Student: The target is a phosphoenolpyruvate protein kinase from Alphaproteobacteria, or possibly one domain of it.

Target sequence: MAGLLNHMLSRPVVTGAIKVSLFVGTCLNAINQGSALWHGAGVEWGKVLLNYTVPYLVASYSAAKARKALER

Starting minibinder: SIEAKKELAIKLIAKQINKVAPGENKEIIFKLVVKLIDTFQEITEEDAKENPDPLVGKNFEVGLDQLIAALEAQLQ

This is the structural model for those sequences.
């Protein structure tokens, strides 16, 4: 676990995970919350946040796991 | 292939927009999301040119895979 966490916090993993998160989250929010955002009403802000945080965690975990596998 | 994943993502985006969006917003949202895909592809290709790390070159496909998985889950 500690070695995996070190990879998850490394610059190339964090940078990539941020980019993936911004891409996926912005797409999902545009699709699912776009009308509410455009009108400024009825926005489910918890879902807006989750659409960025979940992809970040998935991307950072997956990238860290791939980098840890290369250490052998 | 990456182009096949991109085509699949675009199909799923259209399906989800039709499911959840009001009619007046559908075309605007679709064009925005397609533009986001194209822009992210350009960004990730430029990153791969500037960074020899082989895993940096995978970020576009990672993003597509996650977007596809999320849309498939929402469409079930």
């Amino acid at each position: 676990m500690a070695g995996l966490l070190n990879h998850m916090l490394s610059r190339p993993v964090v940078t990539g995970a941020i980019k993936v998160s911004l891409f996926v989250g912005t797409c999902l929010n545009a699709i699912n919350q776009g009308s509410a955002l455009w009108h400024g009403a009825g926005v489910e802000w918890g879902k807006v946040l989750l659409n960025y945080t979940v992809p970040y965690l998935v991307a950072s975990y997956s990238a860290a796991k791939a980098r840890k596998a290369l250490e052998r | 292939s990456i182009e096949a994943k991109k085509e699949l993502a675009i199909k799923l985006i259209a399906k989800q927009i039709n499911k959840v969006a009001p009619g007046e917003n559908k075309e605007i949202i679709f064009k925005l999301v397609v533009k986001l895909i194209d822009t992210f592809q350009e960004i990730t290709e430029e990153d791969a040119k500037e960074n020899p790390d082989p895993l940096v070159g995978k970020n576009f496909e990672v993003g597509l895979d996650q977007l596809i998985a999320a849309l498939e889950a929402q469409l079930q």

What is the site like?

Tutor: It is a helical, largely hydrophobic surface, including the target's Val20, Phe23, Cys27, Leu28 and Ile31, with polar groups at Lys19, Asn32 and Arg67. All structures and binding outcomes here are computational estimates, and none has been measured.

Student: The starting design is our running best. Does changing its isoleucine 13 to leucine and leucine 36 to tyrosine improve or worsen binding?

Tutor: The prediction worsens. Leu13 still rests on the target's Ile31. Tyr36 keeps the target's Thr26 and Cys27, adds Phe23 and hydrogen-bonds to the Leu22 backbone, but the binder's Val20 and Ile29 leave Ile31. That shift may outweigh the gains, though neither replacement can be blamed individually.

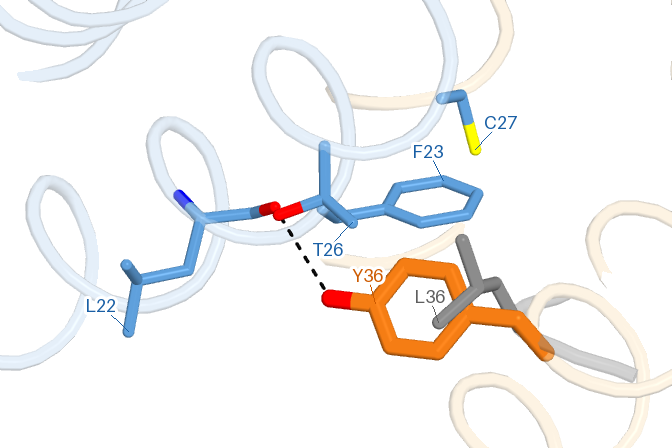
Leucine 36 to tyrosine, with the old side chain gray, the new one orange, and target Leu22, Phe23, Thr26 and Cys27 blue. Here and below, any dashes link polar atoms that lie close in one sampled model; some don't hold up in repeat predictions, and the text doesn't count them.

Student: Is aspartate 53 to asparagine an improvement?

Tutor: No, a predicted regression. Asp53, in a binder loop, forms a salt bridge with the target's Arg67. Asparagine is similar in size but uncharged, and only grazes Arg67 and Pro12, which suggests the charge matters.

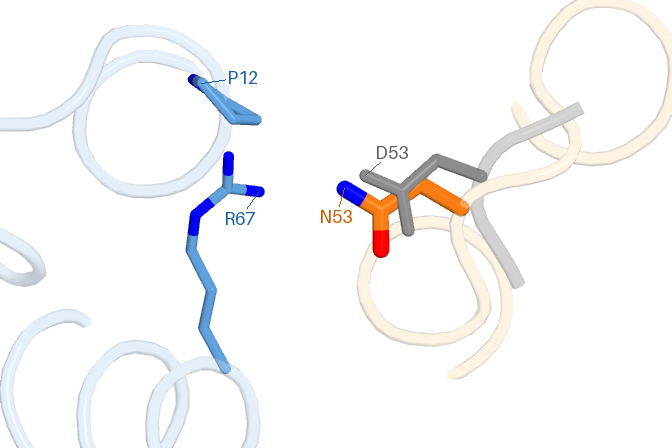
Aspartate 53 to asparagine, beside target Pro12 and Arg67.

Student: What does phenylalanine 40 to leucine do to affinity?

Tutor: It reduces the computed affinity. From the binder's second helix, Phe40 spans the target's Lys19, Val20 and Phe23, while leucine reaches only Phe23. Other binder residues rearrange around Phe23, apparently without making up for the ring's broad coverage.

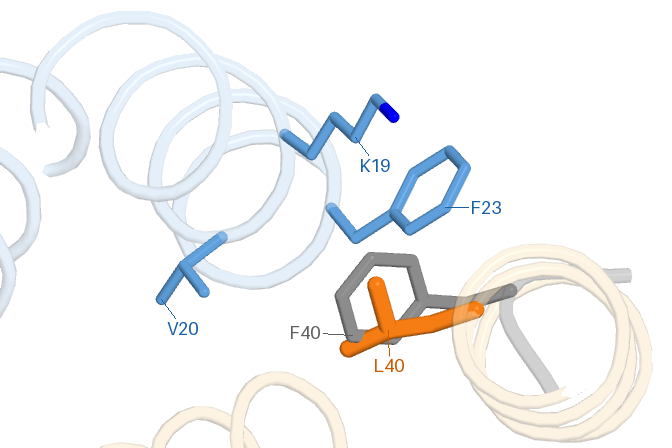
Phenylalanine 40 to leucine, with target Lys19, Val20 and Phe23.

Student: Does leucine 64 to tryptophan strengthen binding?

Tutor: No, modelled binding gets weaker. Leu64, on the third helix, hardly meets the target's Phe23. Tryptophan settles against it, but the binder's Phe40 loses the target's Lys19 and Val20, and Asn59 loses Val20 too. The bulky ring may disturb its neighbors' fit.

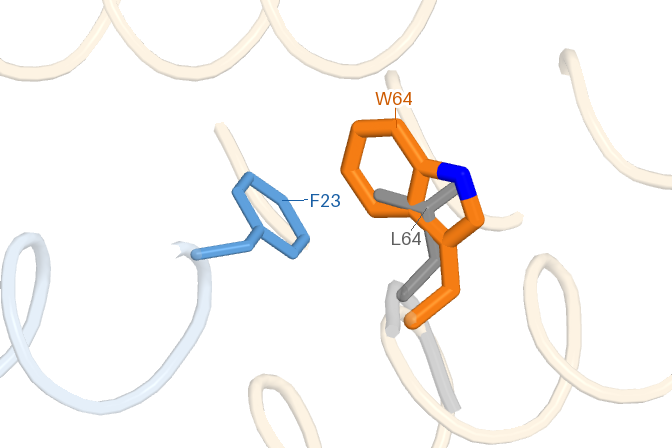
Leucine 64 to tryptophan, near target Phe23.

Student: Is binding better or worse with aspartate 53 to glutamine?

Tutor: Worse, in the prediction. Glutamine hydrogen-bonds to the target's Arg67, but a neutral amide seems a poor substitute for aspartate's charge pairing.

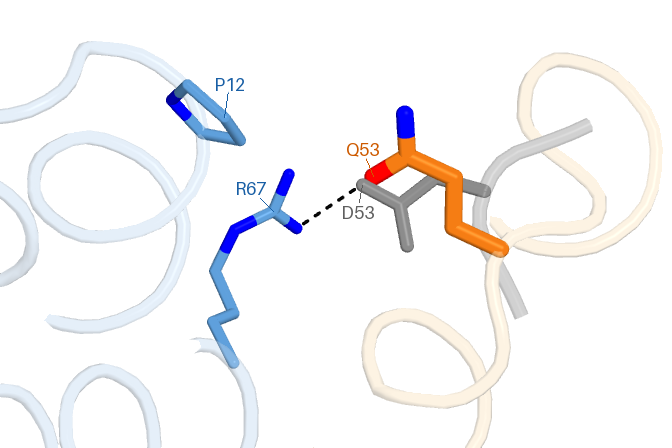
Aspartate 53 to glutamine, with target Pro12 and Arg67.

Student: Do glutamate 24 to alanine and valine 62 to asparagine make an improvement?

Tutor: No, predicted binding is about the same, so we carry neither forward. Binder position 24 has no lasting target contact either way. Asn62 gives up valine's contact with the target's Val20, which may therefore contribute little.

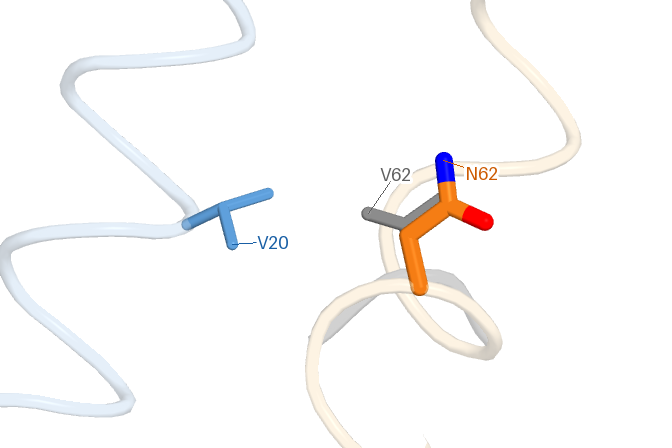
Valine 62 to asparagine, near target Val20.

Student: How do isoleucine 37 to valine and leucine 55 to glutamate affect affinity?

Tutor: They leave expected affinity about level, and neither is kept. The smaller Val37 still meets the target's Phe23. Glu55 lies against the target's Ala66 and Arg67 as leucine does, perhaps using the nonpolar stem of its side chain.

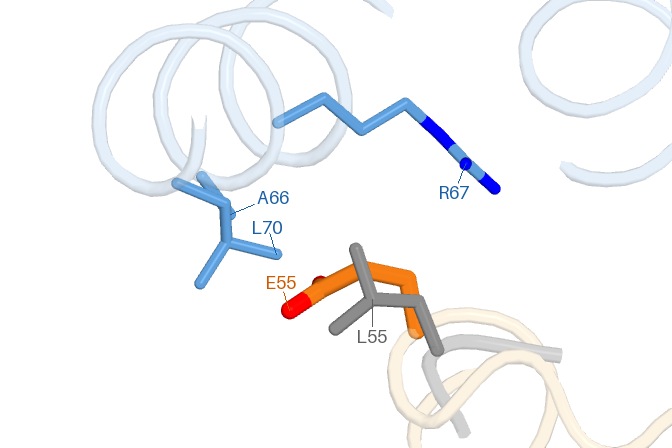
Leucine 55 to glutamate, with target Ala66, Arg67 and Leu70.

Student: Does aspartate 53 to leucine strengthen binding?

Tutor: No, it is predicted to weaken it. Leucine only brushes the target's Arg67. Like both amides, it lacks the negative charge, the likeliest common cause.

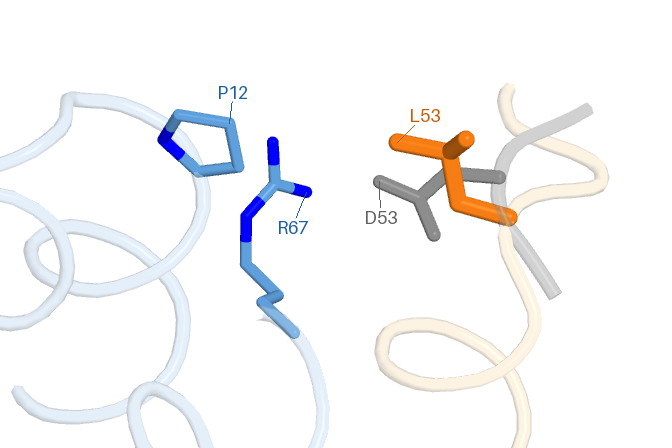
Aspartate 53 to leucine, beside target Pro12 and Arg67.

Student: Do asparagine 59 to arginine and leucine 64 to arginine improve or worsen binding?

Tutor: They improve predicted binding, and both enter the running best. On the third helix, Asn59 touches the target's Val20. The longer Arg59 instead lies against Gly16 and hydrogen-bonds to the Pro12 backbone, despite the positive Lys19 nearby. Arg64, like leucine, scarcely reaches the target's Phe23. The backbone bond is a plausible cause, but this step cannot separate the replacements.

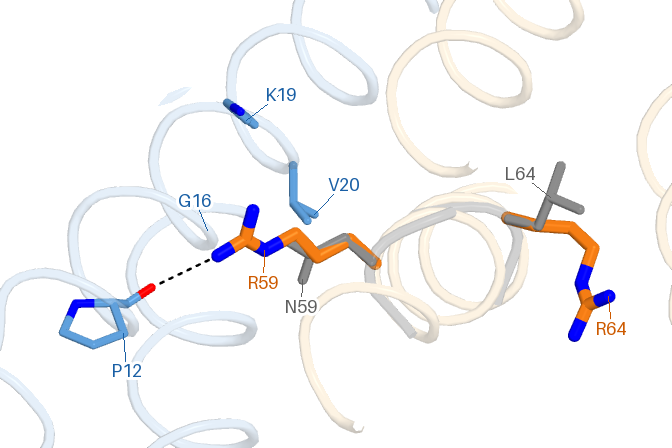
Asparagine 59 to arginine and leucine 64 to arginine, with target Pro12, Gly16, Lys19 and Val20.

Student: Is the binder's valine 20 to tyrosine an improvement?

Tutor: No, a computed regression. Valine is part of the first helix's hydrophobic cluster around the target's Ile31. Tyrosine finds no stable target contact, perhaps because its ring cannot fit there.

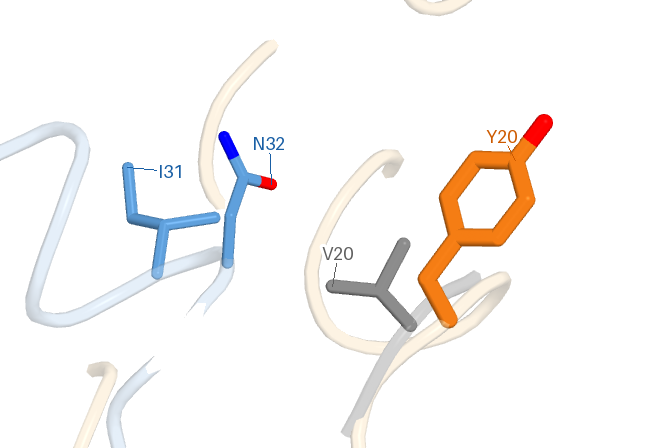
Valine 20 to tyrosine, near target Ile31 and Asn32.

Student: What happens to affinity with glutamine 16 to glutamate and phenylalanine 40 to tryptophan?

Tutor: Predicted affinity falls sharply. In the running best, Gln16 rests on the target's Ile31 and hydrogen-bonds to Asn32, while Phe40 covers Lys19, Val20 and Phe23. The variant has no reliably placed complex, so its contacts cannot tell us whether the added charge, the larger ring or both are responsible.

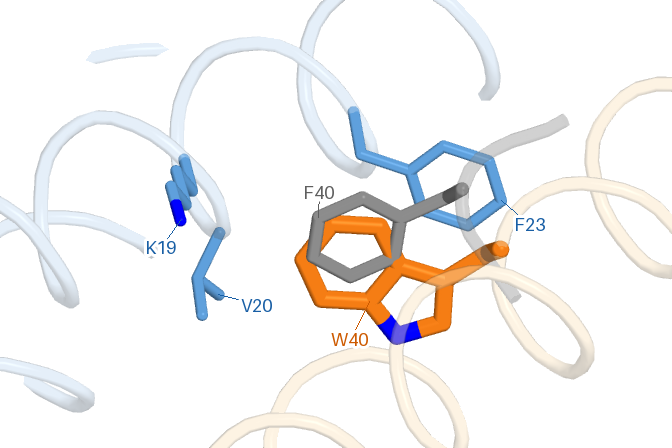
Phenylalanine 40 to tryptophan, with target Lys19, Val20 and Phe23.

Student: Does leucine 67 to tyrosine strengthen binding?

Tutor: No, modelled binding gets much weaker. The binder's Leu67 nestles among the target's Phe23, Cys27 and Leu28. Tyrosine trades Leu28 for Val24 and hydrogen-bonds to the Phe23 backbone. That bond probably cannot repay forcing a larger, more polar group into a hydrophobic spot.

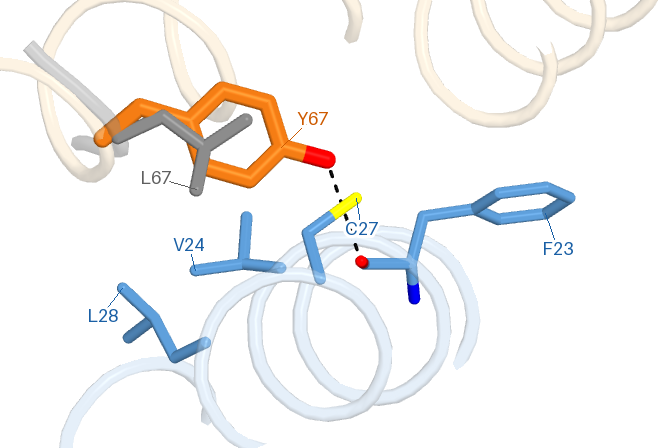
Leucine 67 to tyrosine, among target Phe23, Val24, Cys27 and Leu28.

Student: Does leucine 55 to tyrosine help or hurt?

Tutor: It hurts predicted binding greatly. Tyrosine leaves the target's Ala66 and Arg67 for Ala63, and the binder's Asn25 loses its hydrogen bond to the target's Ser35. The ring may shift how the whole binder sits.

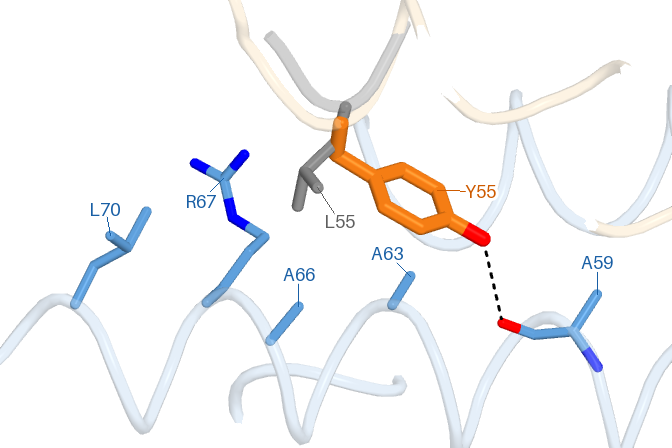
Leucine 55 to tyrosine, with target Ala63, Ala66 and Arg67.

Student: Is asparagine 25 to leucine an improvement?

Tutor: Yes, a predicted improvement, and it joins the running best. Early in the second helix, Asn25 hydrogen-bonds to the target's Ser35. Leucine instead leans on both Ser35 and Trp38. Covering that aromatic surface seems worth more than a hydrogen bond that water could also supply.

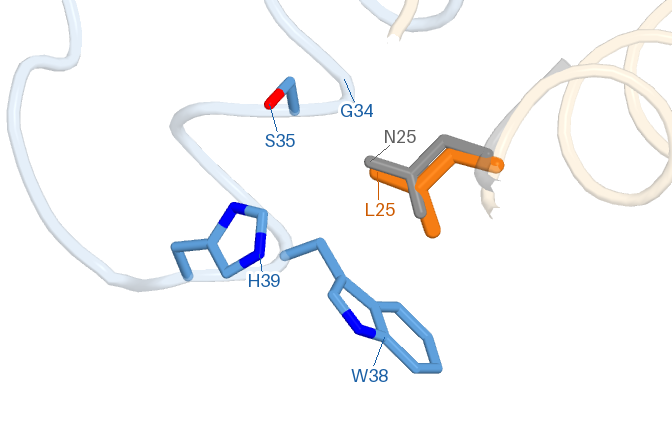
Asparagine 25 to leucine, beside target Ser35 and Trp38.

Student: What does glutamine 16 to asparagine do to affinity?

Tutor: It greatly reduces the computed affinity. One carbon shorter, asparagine loses the hydrogen bond to the target's Asn32 and only skims Ile31. The binder's Val20 also leaves Ile31, and Arg59 loses its backbone bond. Reach appears to matter, since the amide group is the same.

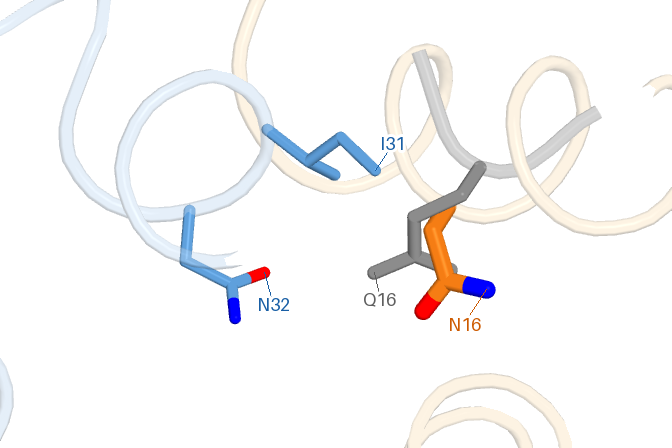
Glutamine 16 to asparagine, with target Ile31 and Asn32.

Student: Does leucine 55 to glycine strengthen binding?

Tutor: No, it is expected to be far weaker. With no side chain, glycine cannot cover the target's Ala66 and Arg67, and it may loosen the third helix. Alongside the glutamate and tyrosine results, this suggests a medium-sized side chain fits best.

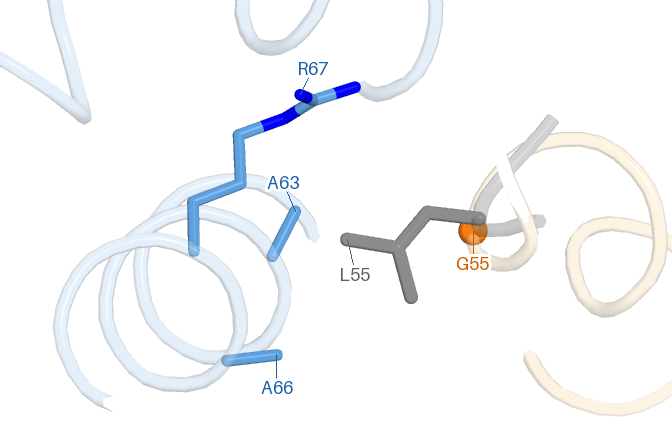
Leucine 55 to glycine, near target Ala63, Ala66 and Arg67.

Student: Does glutamine 66 to isoleucine improve or worsen binding?

Tutor: It improves the prediction and enters the running best. The binder's Gln66 lies on the target's Pro55 and Val58. Isoleucine keeps these and adds Val24 and Ala59, although the binder's Val62 and Leu67 lose the target's Val20 and Phe23, respectively. This nonpolar patch likely suits a hydrocarbon better than an amide.

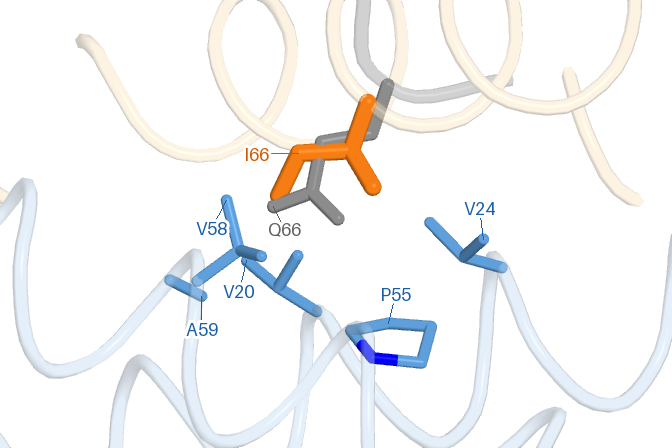
Glutamine 66 to isoleucine, among target Val24, Pro55, Val58 and Ala59.

Student: Is leucine 25 to phenylalanine an improvement?

Tutor: No, modelled binding is neither better nor worse, so leucine stays. Phenylalanine keeps the target's Ser35 and Trp38 and also reaches His39. The contacts do not explain why that brings no gain.

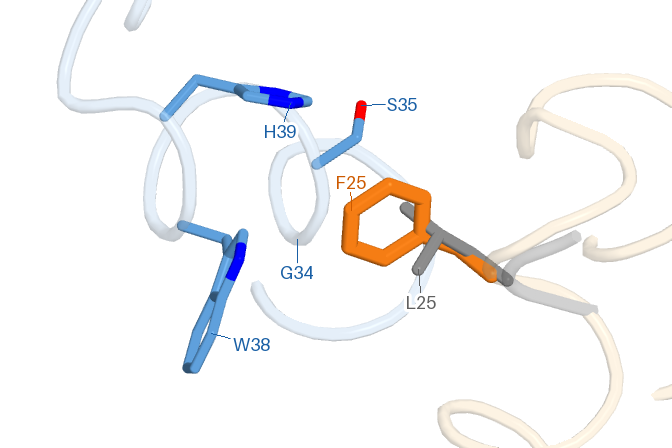
Leucine 25 to phenylalanine, with target Ser35, Trp38 and His39.

Student: Which design is best overall?

Tutor: The one carrying Leu25, Arg59, Arg64 and Ile66. It is predicted to bind far better than the start, with a confidently modelled interface.

Its sequence is: SIEAKKELAIKLIAKQINKVAPGELKEIIFKLVVKLIDTFQEITEEDAKENPDPLVGKRFEVGRDILIAALEAQLQ

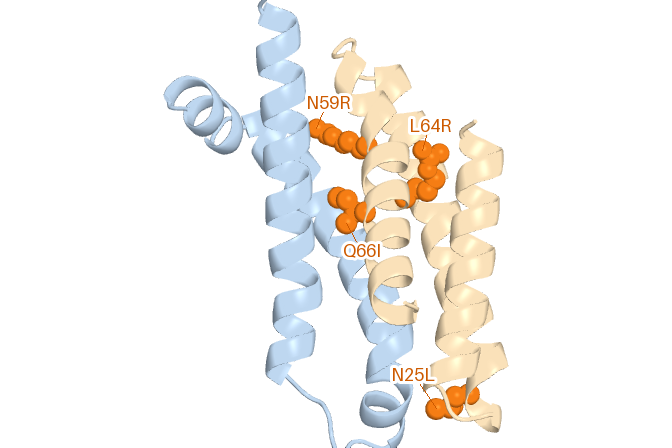
The final complex, with the target pale blue, the binder pale orange and the side chains that differ from the start as orange spheres.

Student: What does this target want from a binder?

Tutor: The predictions favor well-fitted hydrophobic side chains: the binder's Val20 on the target's Ile31, Phe40 across Lys19, Val20 and Phe23, and Leu67 against Cys27 and Leu28. They also favor leucine or phenylalanine at binder position 25 beside the target's Trp38, isoleucine at 66 on the patch around Val58, and a medium-sized side chain at 55 against Ala66 and Arg67.

Among polar groups, they favor the binder's Gln16 reaching the target's Asn32, negative Asp53 pairing with Arg67, and the arginines at 59 and 64, supported only as a pair. They argue against removing the charge at binder position 53, shrinking 16, 40 or 55, and putting bulky rings at 20, 55, 64 or 67, even where a ring makes a new contact.